# Side-chain swaps in an antibody Fv against peptide-N4-(N-acetyl-beta-glucosaminyl)asparagine amidase A

The target was peptide-N4-(N-acetyl-beta-glucosaminyl)asparagine amidase A from Botryosphaeriales, possibly a single domain of it.

Target sequence: MGNGEIVNGHGPLTLQKALDIARDNESGVDPSVYAFLQRELQSVWSKLLAQPDDYVFTRDEFGLFNYFRQQYDGNEVATKAVQRFWNHYRNADPASRG

Starting Fv, with the heavy and light chains each numbered sequentially: VH: EVQLVESGGGLVKPGGSLKLSCTASGFTVGNSGMSWVRQTPEKRLEWVAFIAGGRRITYYPDTVKGRFTISRDNAENTLYLQMSSLKSEDTAIYYCARLELFAFAYWGLGTTLTVSS VL: DIQMTQSPSSLSASLGGRVTITCKASQDIKNAVAWYQHKPGKGPRLLIHYTSFLQPGIPSRFSGSGSGRDYSFSISNLEPEDVATYYCLQFYSGYSFGAGTKLELK

Co-folded model of the target and the binder:
């Protein structure tokens, strides 16, 4: 997932660090950070489209998807993928049984 | 029906400022990703600003960052592009666009900015 | 920055014919390509999304294909309303358009 990628002025980036930088910039996101997040999302979306009825987002992928959530309003593939994510993690996470 | 209508273009001297408007109908501008894209005199298309739906997150290419500001007024269902420190290379037809899945899916007719001495 | 090299810059073709326009990306863009039609005095019109997905209301004589760095767009059974300039867009990393292809009928 693009760990350690050096992005314009930010040093090595993880996905989470890139999301933190993007959320903290009220006057505009550094274009290179935006481009990094965009590339990561396009890779995730490509995997989803290869298995549109079966692919389950990881937690990190879901966080990235949510950052761009408005892009998917009304999209049935995305809606079903979000539902599969919650069904998978709700049923698999022992803490959520409480 | 989705419609986008740009206005506010004109002639400006280098170093000047101008604010473009884009009035939307058929959808709520605050709920959609919105963008400004320009066509240069050389007929190239260039993205210049993006604002996220539901949040106030904005993005700009380096060519305009610090000079252009995208914003919106949800009560008027209107998108804006505030431009300052204008240069001759900013001369273009400016289009308002609504994004779907990262593509510019709906466009207005454009408004023309000319930056000239 | 991803560069999109679009070819050819102009085309002349007969009614009922077929044309193909290509875009080559400077790196793999994972099918994140769209194709637009642009006529003077109008806003661009999205024809094809994600390489090959035809937008609603667009005739099936428009098509797209490709992968990796190499993408193609075709119009079959050319009609007079197809006279326009056509652009590819990559949206894998930022946004970059090809330089455009002007289509004329003979």
């Amino acid at each position: 997932m693009g760990n350690g990628e050096i992005v314009n002025g930010h040093g090595p980036l993880t996905l989470q660090k890139a999301l933190d930088i993007a959320r903290d910039n009220e006057s505009g996101v550094d274009p290179s950070v935006y481009a990094f997040l965009q590339r990561e999302l396009q890779s995730v979306w490509s995997k989803l489209l290869a298995q549109p009825d079966d692919y389950v987002f990881t937690r990190d992928e879901f966080g990235l998807f949510n950052y761009f959530r408005q892009q998917y309003d009304g999209n049935e593939v995305a809606t079903k993928a979000v539902q599969r994510f919650w069904n998978h993690y709700r049923n698999a996470d022992p803490a959520s049984r409480g | 029906e989705v419609q986008l209508v740009e206005s506010g273009g004109g002639l400006v001297k280098p170093g000047g400022s101008l604010k473009l408007s884009c009035t939307a109908s058929g959808f709520t501008v605050g709920n959609s990703g919105m963008s400004w894209v320009r066509q240069t005199p050389e007929k190239r298309l260039e993205w210049v600003a993006f604002i996220a739906g539901g949040r106030r997150i904005t993005y700009y290419p380096d060519t305009v960052k610090g000079r252009f500001t995208i914003s919106r007024d949800n009560a008027e269902n209107t998108l804006y592009l505030q431009m300052s420190s204008l240069k001759s290379e900013d001369t273009a037809i400016y289009y308002c666009a609504r994004l779907e899945l990262f593509a510019f899916a709906y466009w207005g007719l454009g408004t023309t900015l000319t930056v000239s001495s | 920055d991803i560069q999109m090299t679009q070819s050819p810059s102009s085309l002349s073709a007969s009614l009922g014919g077929r044309v193909t326009i290509t875009c080559k990306a400077s790196q793999d863009i994972k099918n994140a390509v769209a194709w637009y039609q642009h006529k003077p005095g109008k806003g661009p019109r999205l024809l094809i999304h994600y390489t090959s997905f035809l937008q609603p209301g667009i005739p099936s004589r428009f098509s797209g294909s490709g992968s990796g760095r190499d993408y193609s767009f075709s119009i079959s059974n050319l009609e007079p309303e197809d006279v326009a300039t056509y652009y590819c867009l990559q949206f894998y990393s930022g946004y970059s358009f090809g330089a455009g292809t002007k289509l004329e009928l003979k």

All structures and outcomes described here were predicted by a model, and none was measured in an experiment.

## Light p.Tyr92Trp

The candidate with light p.Tyr92Trp scored far below the parent sequence, at this point the starting Fv. In CDR-L3, light Tyr92 had rested against target Arg39 and Gln42 and formed a main-chain hydrogen bond with Arg39. With tryptophan, no reliable binding pose emerged, suggesting that the larger ring fitted poorly against this helix.

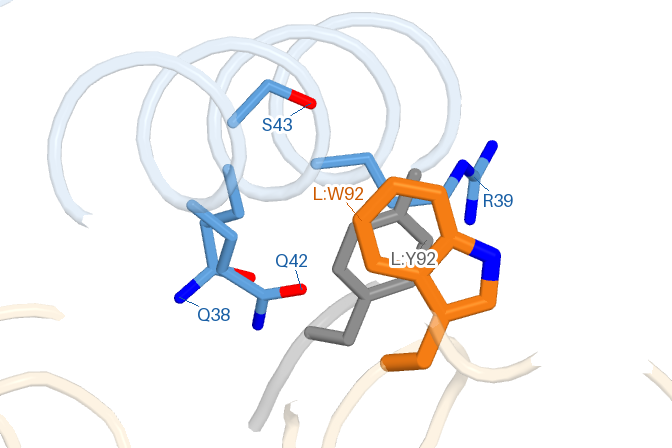
Light p.Tyr92Trp near target Gln38, Arg39, Gln42 and Ser43, with the old side chain gray, the new one orange and target residues blue. Dashes in these pictures mark polar contacts in a single prediction; a bond that most other predictions lack is treated as absent in the text.

## Heavy p.Leu99Thr + light p.Ser93Asn

Heavy p.Leu99Thr + light p.Ser93Asn was expected to reduce affinity sharply. Heavy Leu99 in CDR-H3 had grazed target Gln71, whereas threonine made no lasting contact. Light Asn93 kept serine's hydrogen bond to target Arg39 but lost the packing. The Fv shifted, drawing heavy Tyr59 toward target Pro31 and Ala35 while light-chain contacts with target Gln38 and Gln42 fell away.

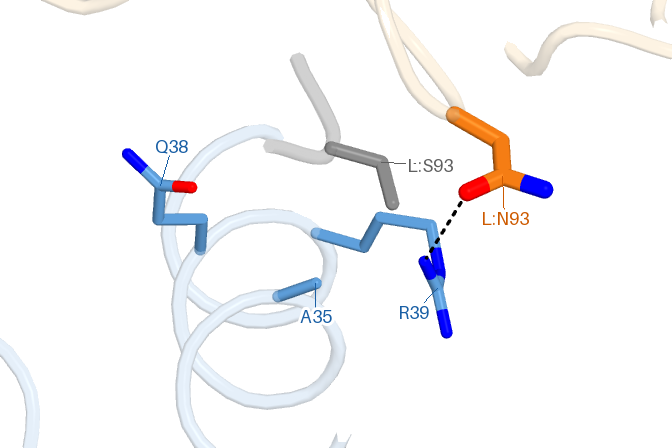
Light p.Ser93Asn with target Ala35, Gln38 and Arg39.

## Heavy p.Leu99Gln

On its own, heavy p.Leu99Gln scored above the parent sequence and was carried forward. Like leucine, glutamine only brushed target Gln71, so the contacts did not explain the gain. An amide may simply have suited this polar neighbor better.

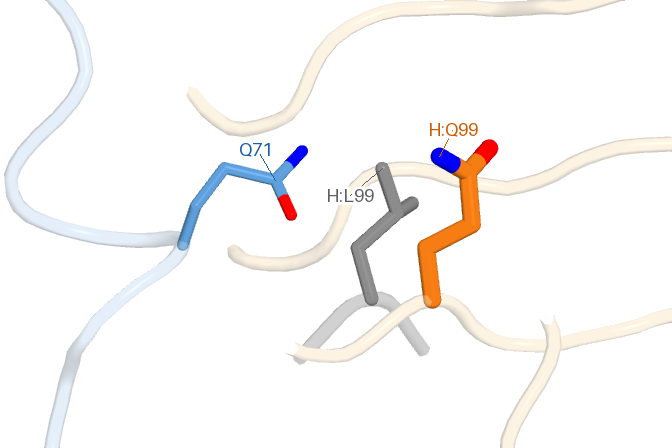
Heavy p.Leu99Gln beside target Gln71.

## Heavy p.Leu101Ile + light p.Ser93Tyr

Combining heavy p.Leu101Ile + light p.Ser93Tyr was expected to reduce affinity. Heavy Leu101 in CDR-H3 had bonded to target Gln71 through the backbone and lain against Tyr72 and Asn75; isoleucine met only target Trp45. Light Tyr93 still leaned on target Arg39, without the hydrogen bond. As the pose moved, heavy Phe102 left target Phe68 and Gln71, a loss that new contacts along the Gln42 helix apparently did not offset.

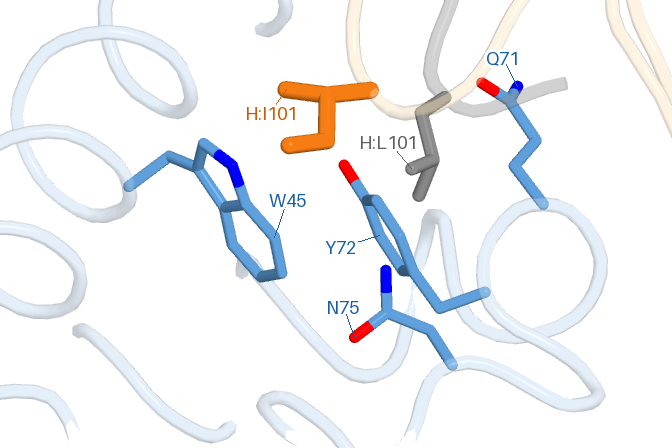
Heavy p.Leu101Ile among target Trp45, Gln71, Tyr72 and Asn75.

## Heavy p.Ile57Tyr

Heavy p.Ile57Tyr scored level with the parent sequence and was not kept. In CDR-H2, isoleucine had covered target Gly28, Val29 and Tyr34, while tyrosine reached target Arg23, Glu26 and Tyr67. Heavy Thr58 gained hydrogen bonds to the target's Glu26–Gly28 loop, but heavy Phe50 left target Tyr34 and light Tyr50 lost its bond to target Gln42. The gains and losses seemed to cancel.

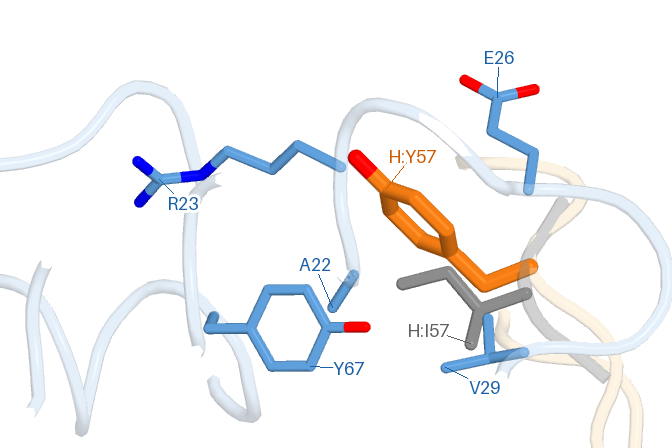
Heavy p.Ile57Tyr near target Arg23, Glu26, Val29 and Tyr67, with the old binder laid onto the new pose.

## Heavy p.Gly33Asn + heavy p.Leu101Met

The pair heavy p.Gly33Asn + heavy p.Leu101Met was expected to enhance affinity, and this candidate became the parent sequence. Heavy Asn33 in CDR-H1 skimmed target Gln71, as glycine had. Heavy Met101 gave up leucine's contacts with target Gln71 and Asn75 but spanned Trp45 and Tyr72, and heavy Arg56 newly met target Ser27. A flexible, unbranched side chain plausibly suited the two aromatic rings, although the swaps were not tested separately.

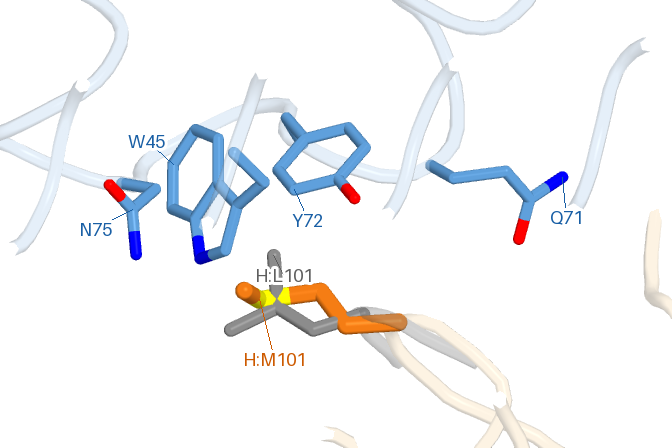
Heavy p.Leu101Met with target Trp45, Gln71, Tyr72 and Asn75.

## Heavy p.Ile57Val + heavy p.Met101Leu + light p.Gly94Leu

With heavy p.Ile57Val + heavy p.Met101Leu + light p.Gly94Leu, the candidate scored far below the parent sequence. Heavy Val57 exchanged target Val29 for Pro31 while staying on Tyr34. Heavy Leu101 retained target Trp45 but not Tyr72, and light Leu94 in CDR-L3 lost glycine's faint contact with target Gln38. Heavy Phe102 also came away from target Phe68 and Tyr72. Loosening this aromatic cluster may have been costly, but no single swap could be blamed.

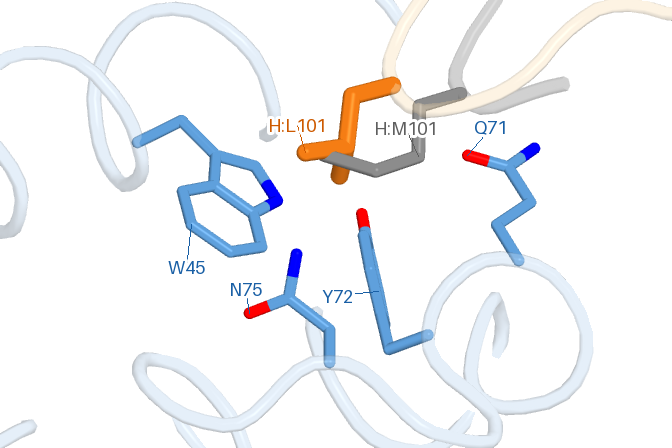
Heavy p.Met101Leu with target Trp45, Gln71, Tyr72 and Asn75.

## Light p.Val33Leu

Light p.Val33Leu was expected to reduce affinity. Neither residue at this CDR-L1 position made steady contact with the target, so the interface offered no explanation. The larger side chain may have disturbed packing beneath the loop.

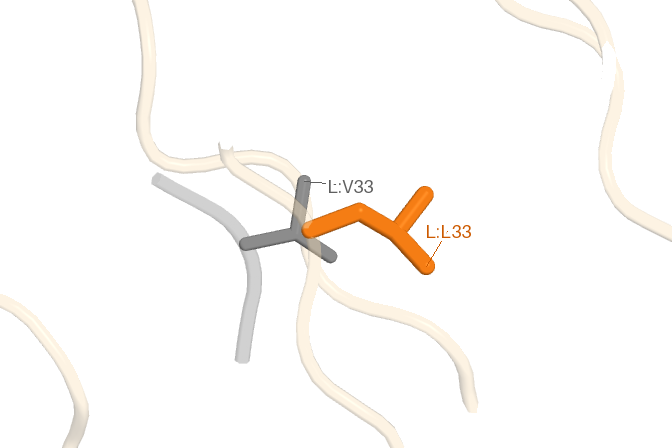
Light p.Val33Leu, with no target residue near enough to be drawn.

## Heavy p.Ala52Pro + heavy p.Ile57Tyr + light p.Ser52Ala

Together, heavy p.Ala52Pro + heavy p.Ile57Tyr + light p.Ser52Ala scored above the parent sequence, and all three swaps were retained. Heavy Ile57 had touched target Val29 and Tyr34; tyrosine now lay along target Gly28 to Pro31 and bonded to Ser27, backbone to backbone. Heavy Tyr59 gained a hydrogen bond to the main chain of target Val29, while heavy Arg55 traded a salt bridge with target Glu26 for contact with Ser27.

Neither heavy position 52 in CDR-H2 nor light position 52 in CDR-L2 had steady target contact before or after. Proline restricts the backbone and might have steadied CDR-H2, but its contribution was not isolated.

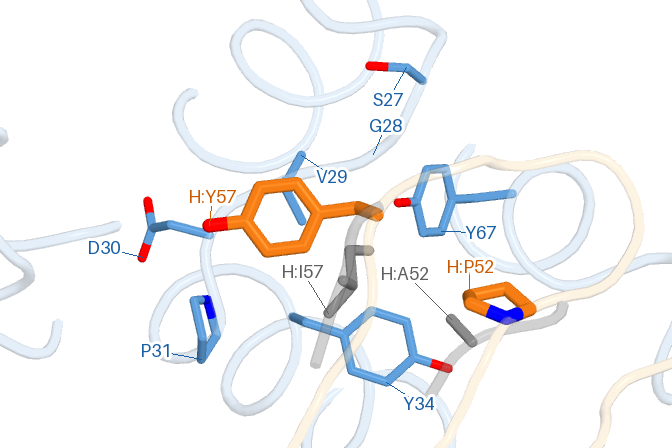
Heavy p.Ile57Tyr + heavy p.Ala52Pro with target Ser27 to Pro31, Tyr34 and Tyr67.

## Heavy p.Phe50Ile + heavy p.Phe102Tyr + light p.Tyr92Asn

A large reduction in affinity was expected for heavy p.Phe50Ile + heavy p.Phe102Tyr + light p.Tyr92Asn, which gave no dependable pose. Heavy Phe50 in CDR-H2 had rested on target Tyr34, and light Tyr92 on target Arg39 and Gln42. Heavy Phe102 in CDR-H3 had nestled among target Gln38, Leu41, Phe68, Gln71 and Tyr72. Removing two rings or putting a hydroxyl into that partly hydrophobic pocket could each have contributed.

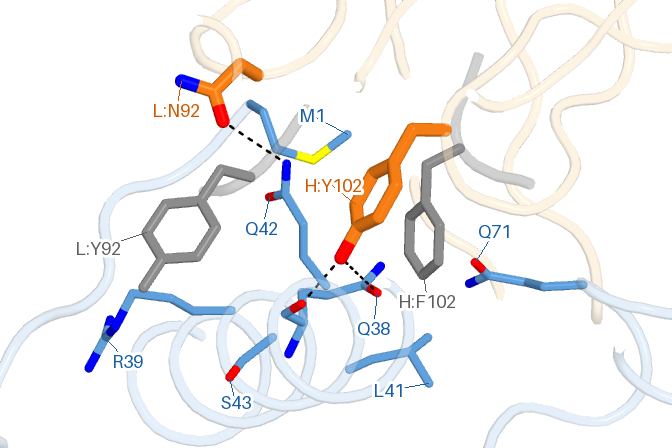
Heavy p.Phe102Tyr + light p.Tyr92Asn near target Gln38, Arg39, Leu41, Gln42 and Gln71.

## Heavy p.Gln99Tyr + light p.Tyr50Thr + light p.Gly94Asn

Heavy p.Gln99Tyr + light p.Tyr50Thr + light p.Gly94Asn scored far below the parent sequence. Heavy Tyr99 pressed against target Gln71, which glutamine had only grazed. In CDR-L2, light Thr50 lost tyrosine's hydrogen bonds to the backbone of target Gln42 and Ser46, bonding to Trp45 instead. Light Asn94 preserved glycine's main-chain bond to target Gln38. Meanwhile, heavy Met101 lost its backbone bond to target Gln71, and heavy Phe102 slid from target Gln38 and Phe68 toward Trp45, suggesting that CDR-H3 had been unseated.

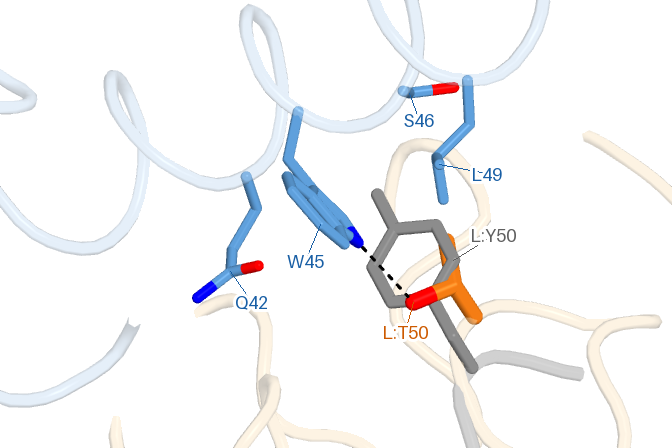
Light p.Tyr50Thr with target Gln42, Trp45, Ser46 and Leu49.

## Light p.Tyr50Thr

Alone, light p.Tyr50Thr was expected to leave affinity about unchanged, and the parent sequence stayed. Of tyrosine's partners, target Gln42, Trp45, Ser46 and Leu49, threonine kept only Leu49. Heavy Gln99 gained a hydrogen bond to target Gln71, and heavy Met101 left target Asn75. The ring thus appeared dispensable, which pointed to the other swaps, or the combination, as the cause of the preceding drop.

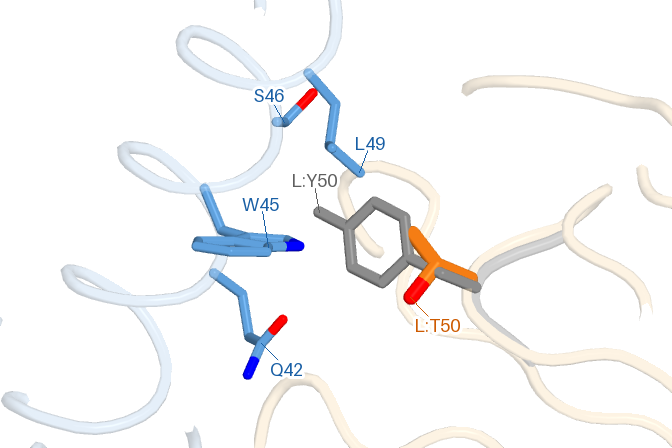
Light p.Tyr50Thr as a single swap, beside target Gln42, Trp45, Ser46 and Leu49.

## Heavy p.Tyr59Phe

The single swap heavy p.Tyr59Phe scored below the parent sequence. The CDR-H2 ring still lay on target Pro31 and Tyr34, but without its hydroxyl it no longer bonded to the backbone of target Val29. Heavy Arg55, Arg56 and Tyr57 all lost their hold on target Ser27. The hydroxyl therefore seemed to help fasten CDR-H2 to the target loop.

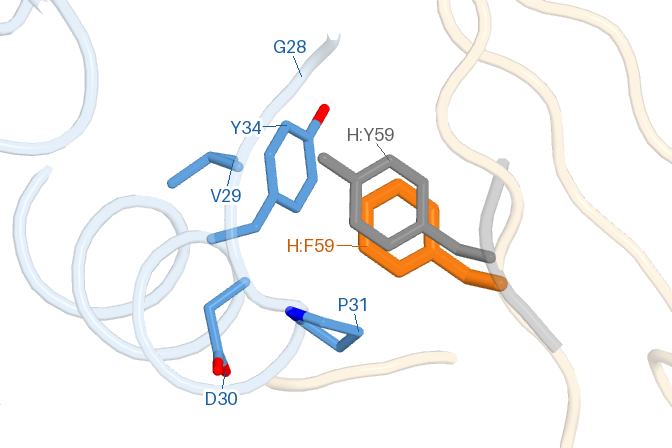
Heavy p.Tyr59Phe with target Val29, Pro31 and Tyr34.

## Heavy p.Asn31Ser + light p.Ser93Asn

Little change in affinity was expected from heavy p.Asn31Ser + light p.Ser93Asn, and neither swap was adopted. In CDR-H1, heavy Asn31 had formed a backbone hydrogen bond with target Gln70, which serine merely brushed. Light Asn93 maintained both the hydrogen bond and the packing with target Arg39. Its tolerance here suggested that the earlier drop with this swap involved heavy p.Leu99Thr or the different background.

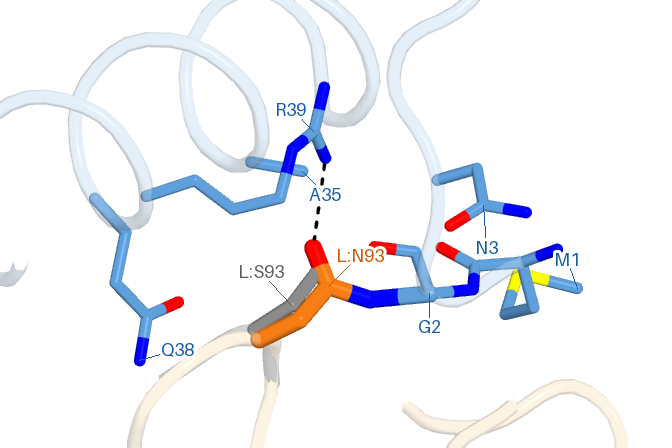
Light p.Ser93Asn near target Ala35, Gln38 and Arg39.

## Heavy p.Tyr59Phe + light p.Phe53Tyr + light p.Ser93Arg

The candidate bearing heavy p.Tyr59Phe + light p.Phe53Tyr + light p.Ser93Arg scored far below the parent sequence. Heavy Phe59 again lacked the bond to target Val29, and CDR-H2 again released target Ser27. In CDR-L2, light Tyr53 lay on target Leu49 just as phenylalanine had. Light Arg93 touched target Ala35 and replaced a hydrogen bond to target Arg39 with a nearby positive charge. Repulsion plausibly deepened the loss seen with heavy p.Tyr59Phe alone.

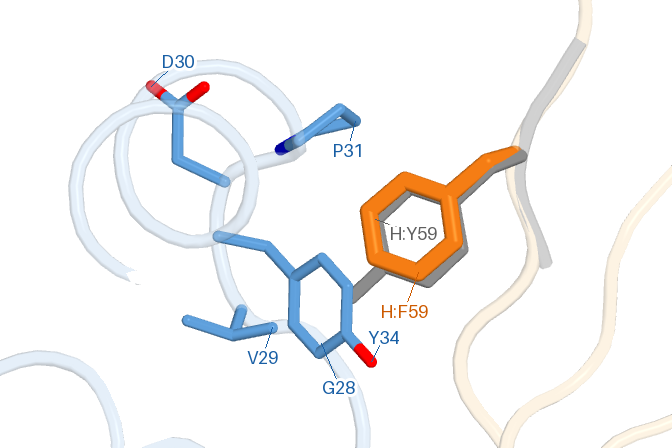
Heavy p.Tyr59Phe beside target Gly28 to Pro31 and Tyr34.

## Light p.Tyr92Glu + light p.Tyr95Glu

Light p.Tyr92Glu + light p.Tyr95Glu was expected to reduce affinity greatly, and the model could not place the Fv with confidence. Light Tyr92 had covered target Arg39 and Gln42, while light Tyr95 had just reached target Gln38. Although glutamate can pair with arginine, charge apparently could not replace these CDR-L3 rings.

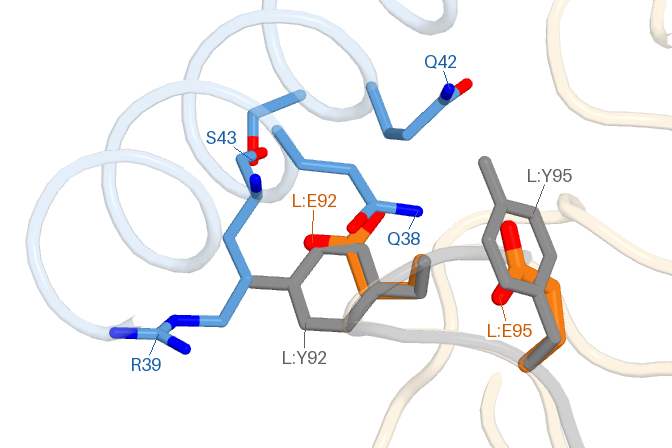
Light p.Tyr92Glu + light p.Tyr95Glu near target Gln38, Arg39, Gln42 and Ser43, with the variant laid onto the earlier design's pose.

## Heavy p.Tyr57Ile

The reversion heavy p.Tyr57Ile scored on a par with the parent sequence, so tyrosine remained. Isoleucine kept the main-chain bond to target Ser27 and covered Ser27 to Val29 rather than Gly28 to Pro31, though heavy Arg56 lost its own bond to that serine. Since tyrosine and isoleucine had now tied in both directions, the earlier three-swap gain probably owed more to heavy p.Ala52Pro, light p.Ser52Ala or both.

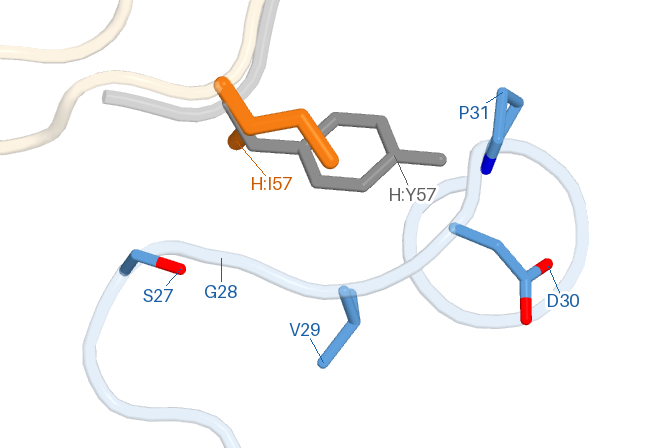
Heavy p.Tyr57Ile along target Ser27 to Pro31.

## The final sequence and the target's preferences

The best design carried heavy p.Gly33Asn + p.Ala52Pro + p.Ile57Tyr + p.Leu99Gln + p.Leu101Met, together with light p.Ser52Ala. It scored far above the starting Fv, and its interface was predicted with confidence.

Final Fv: VH: EVQLVESGGGLVKPGGSLKLSCTASGFTVGNSNMSWVRQTPEKRLEWVAFIPGGRRYTYYPDTVKGRFTISRDNAENTLYLQMSSLKSEDTAIYYCARQEMFAFAYWGLGTTLTVSS VL: DIQMTQSPSSLSASLGGRVTITCKASQDIKNAVAWYQHKPGKGPRLLIHYTAFLQPGIPSRFSGSGSGRDYSFSISNLEPEDVATYYCLQFYSGYSFGAGTKLELK

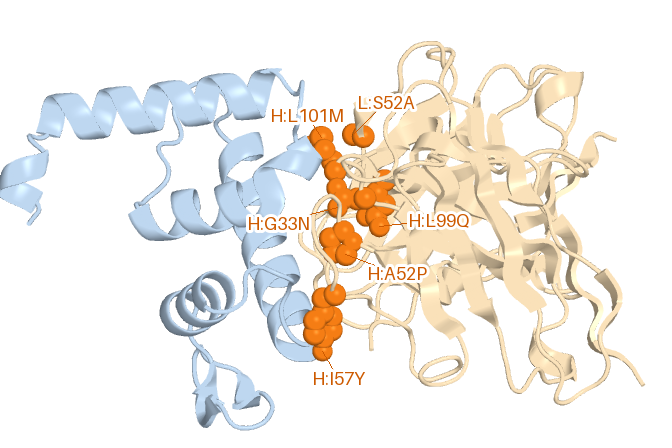
The whole final complex, with the target pale blue, the binder pale orange and the side chains that differ from the start shown as orange spheres.

At the target's aromatic patch, the predictions favored heavy Phe102 seated among target Leu41, Phe68 and Tyr72, with flexible heavy Met101 reaching target Trp45 and Tyr72. Every candidate in which heavy Phe102 left target Phe68 scored lower. Beside target Gln71, glutamine was preferred to leucine at heavy position 99, while threonine and tyrosine appeared only in poorly scoring combinations.

Along the target's Ser27–Pro31 loop, the predictions favored backbone hydrogen bonding from CDR-H2, supported by the hydroxyl of heavy Tyr59. Heavy position 57 accepted either tyrosine or isoleucine. On the target's Gln38–Gln42 helix, they favored tyrosine at light position 92 and a small, neutral hydrogen-bonding residue, serine or asparagine, at light position 93. Light position 50 tolerated threonine in place of its ring.

The clearest swaps to avoid, each disfavored on its own, were light p.Tyr92Trp, heavy p.Tyr59Phe and light p.Val33Leu. On the weaker evidence of combined swaps, the predictions also argued against a positive charge facing target Arg39, glutamates in place of the CDR-L3 tyrosines, and larger residues in place of light Gly94.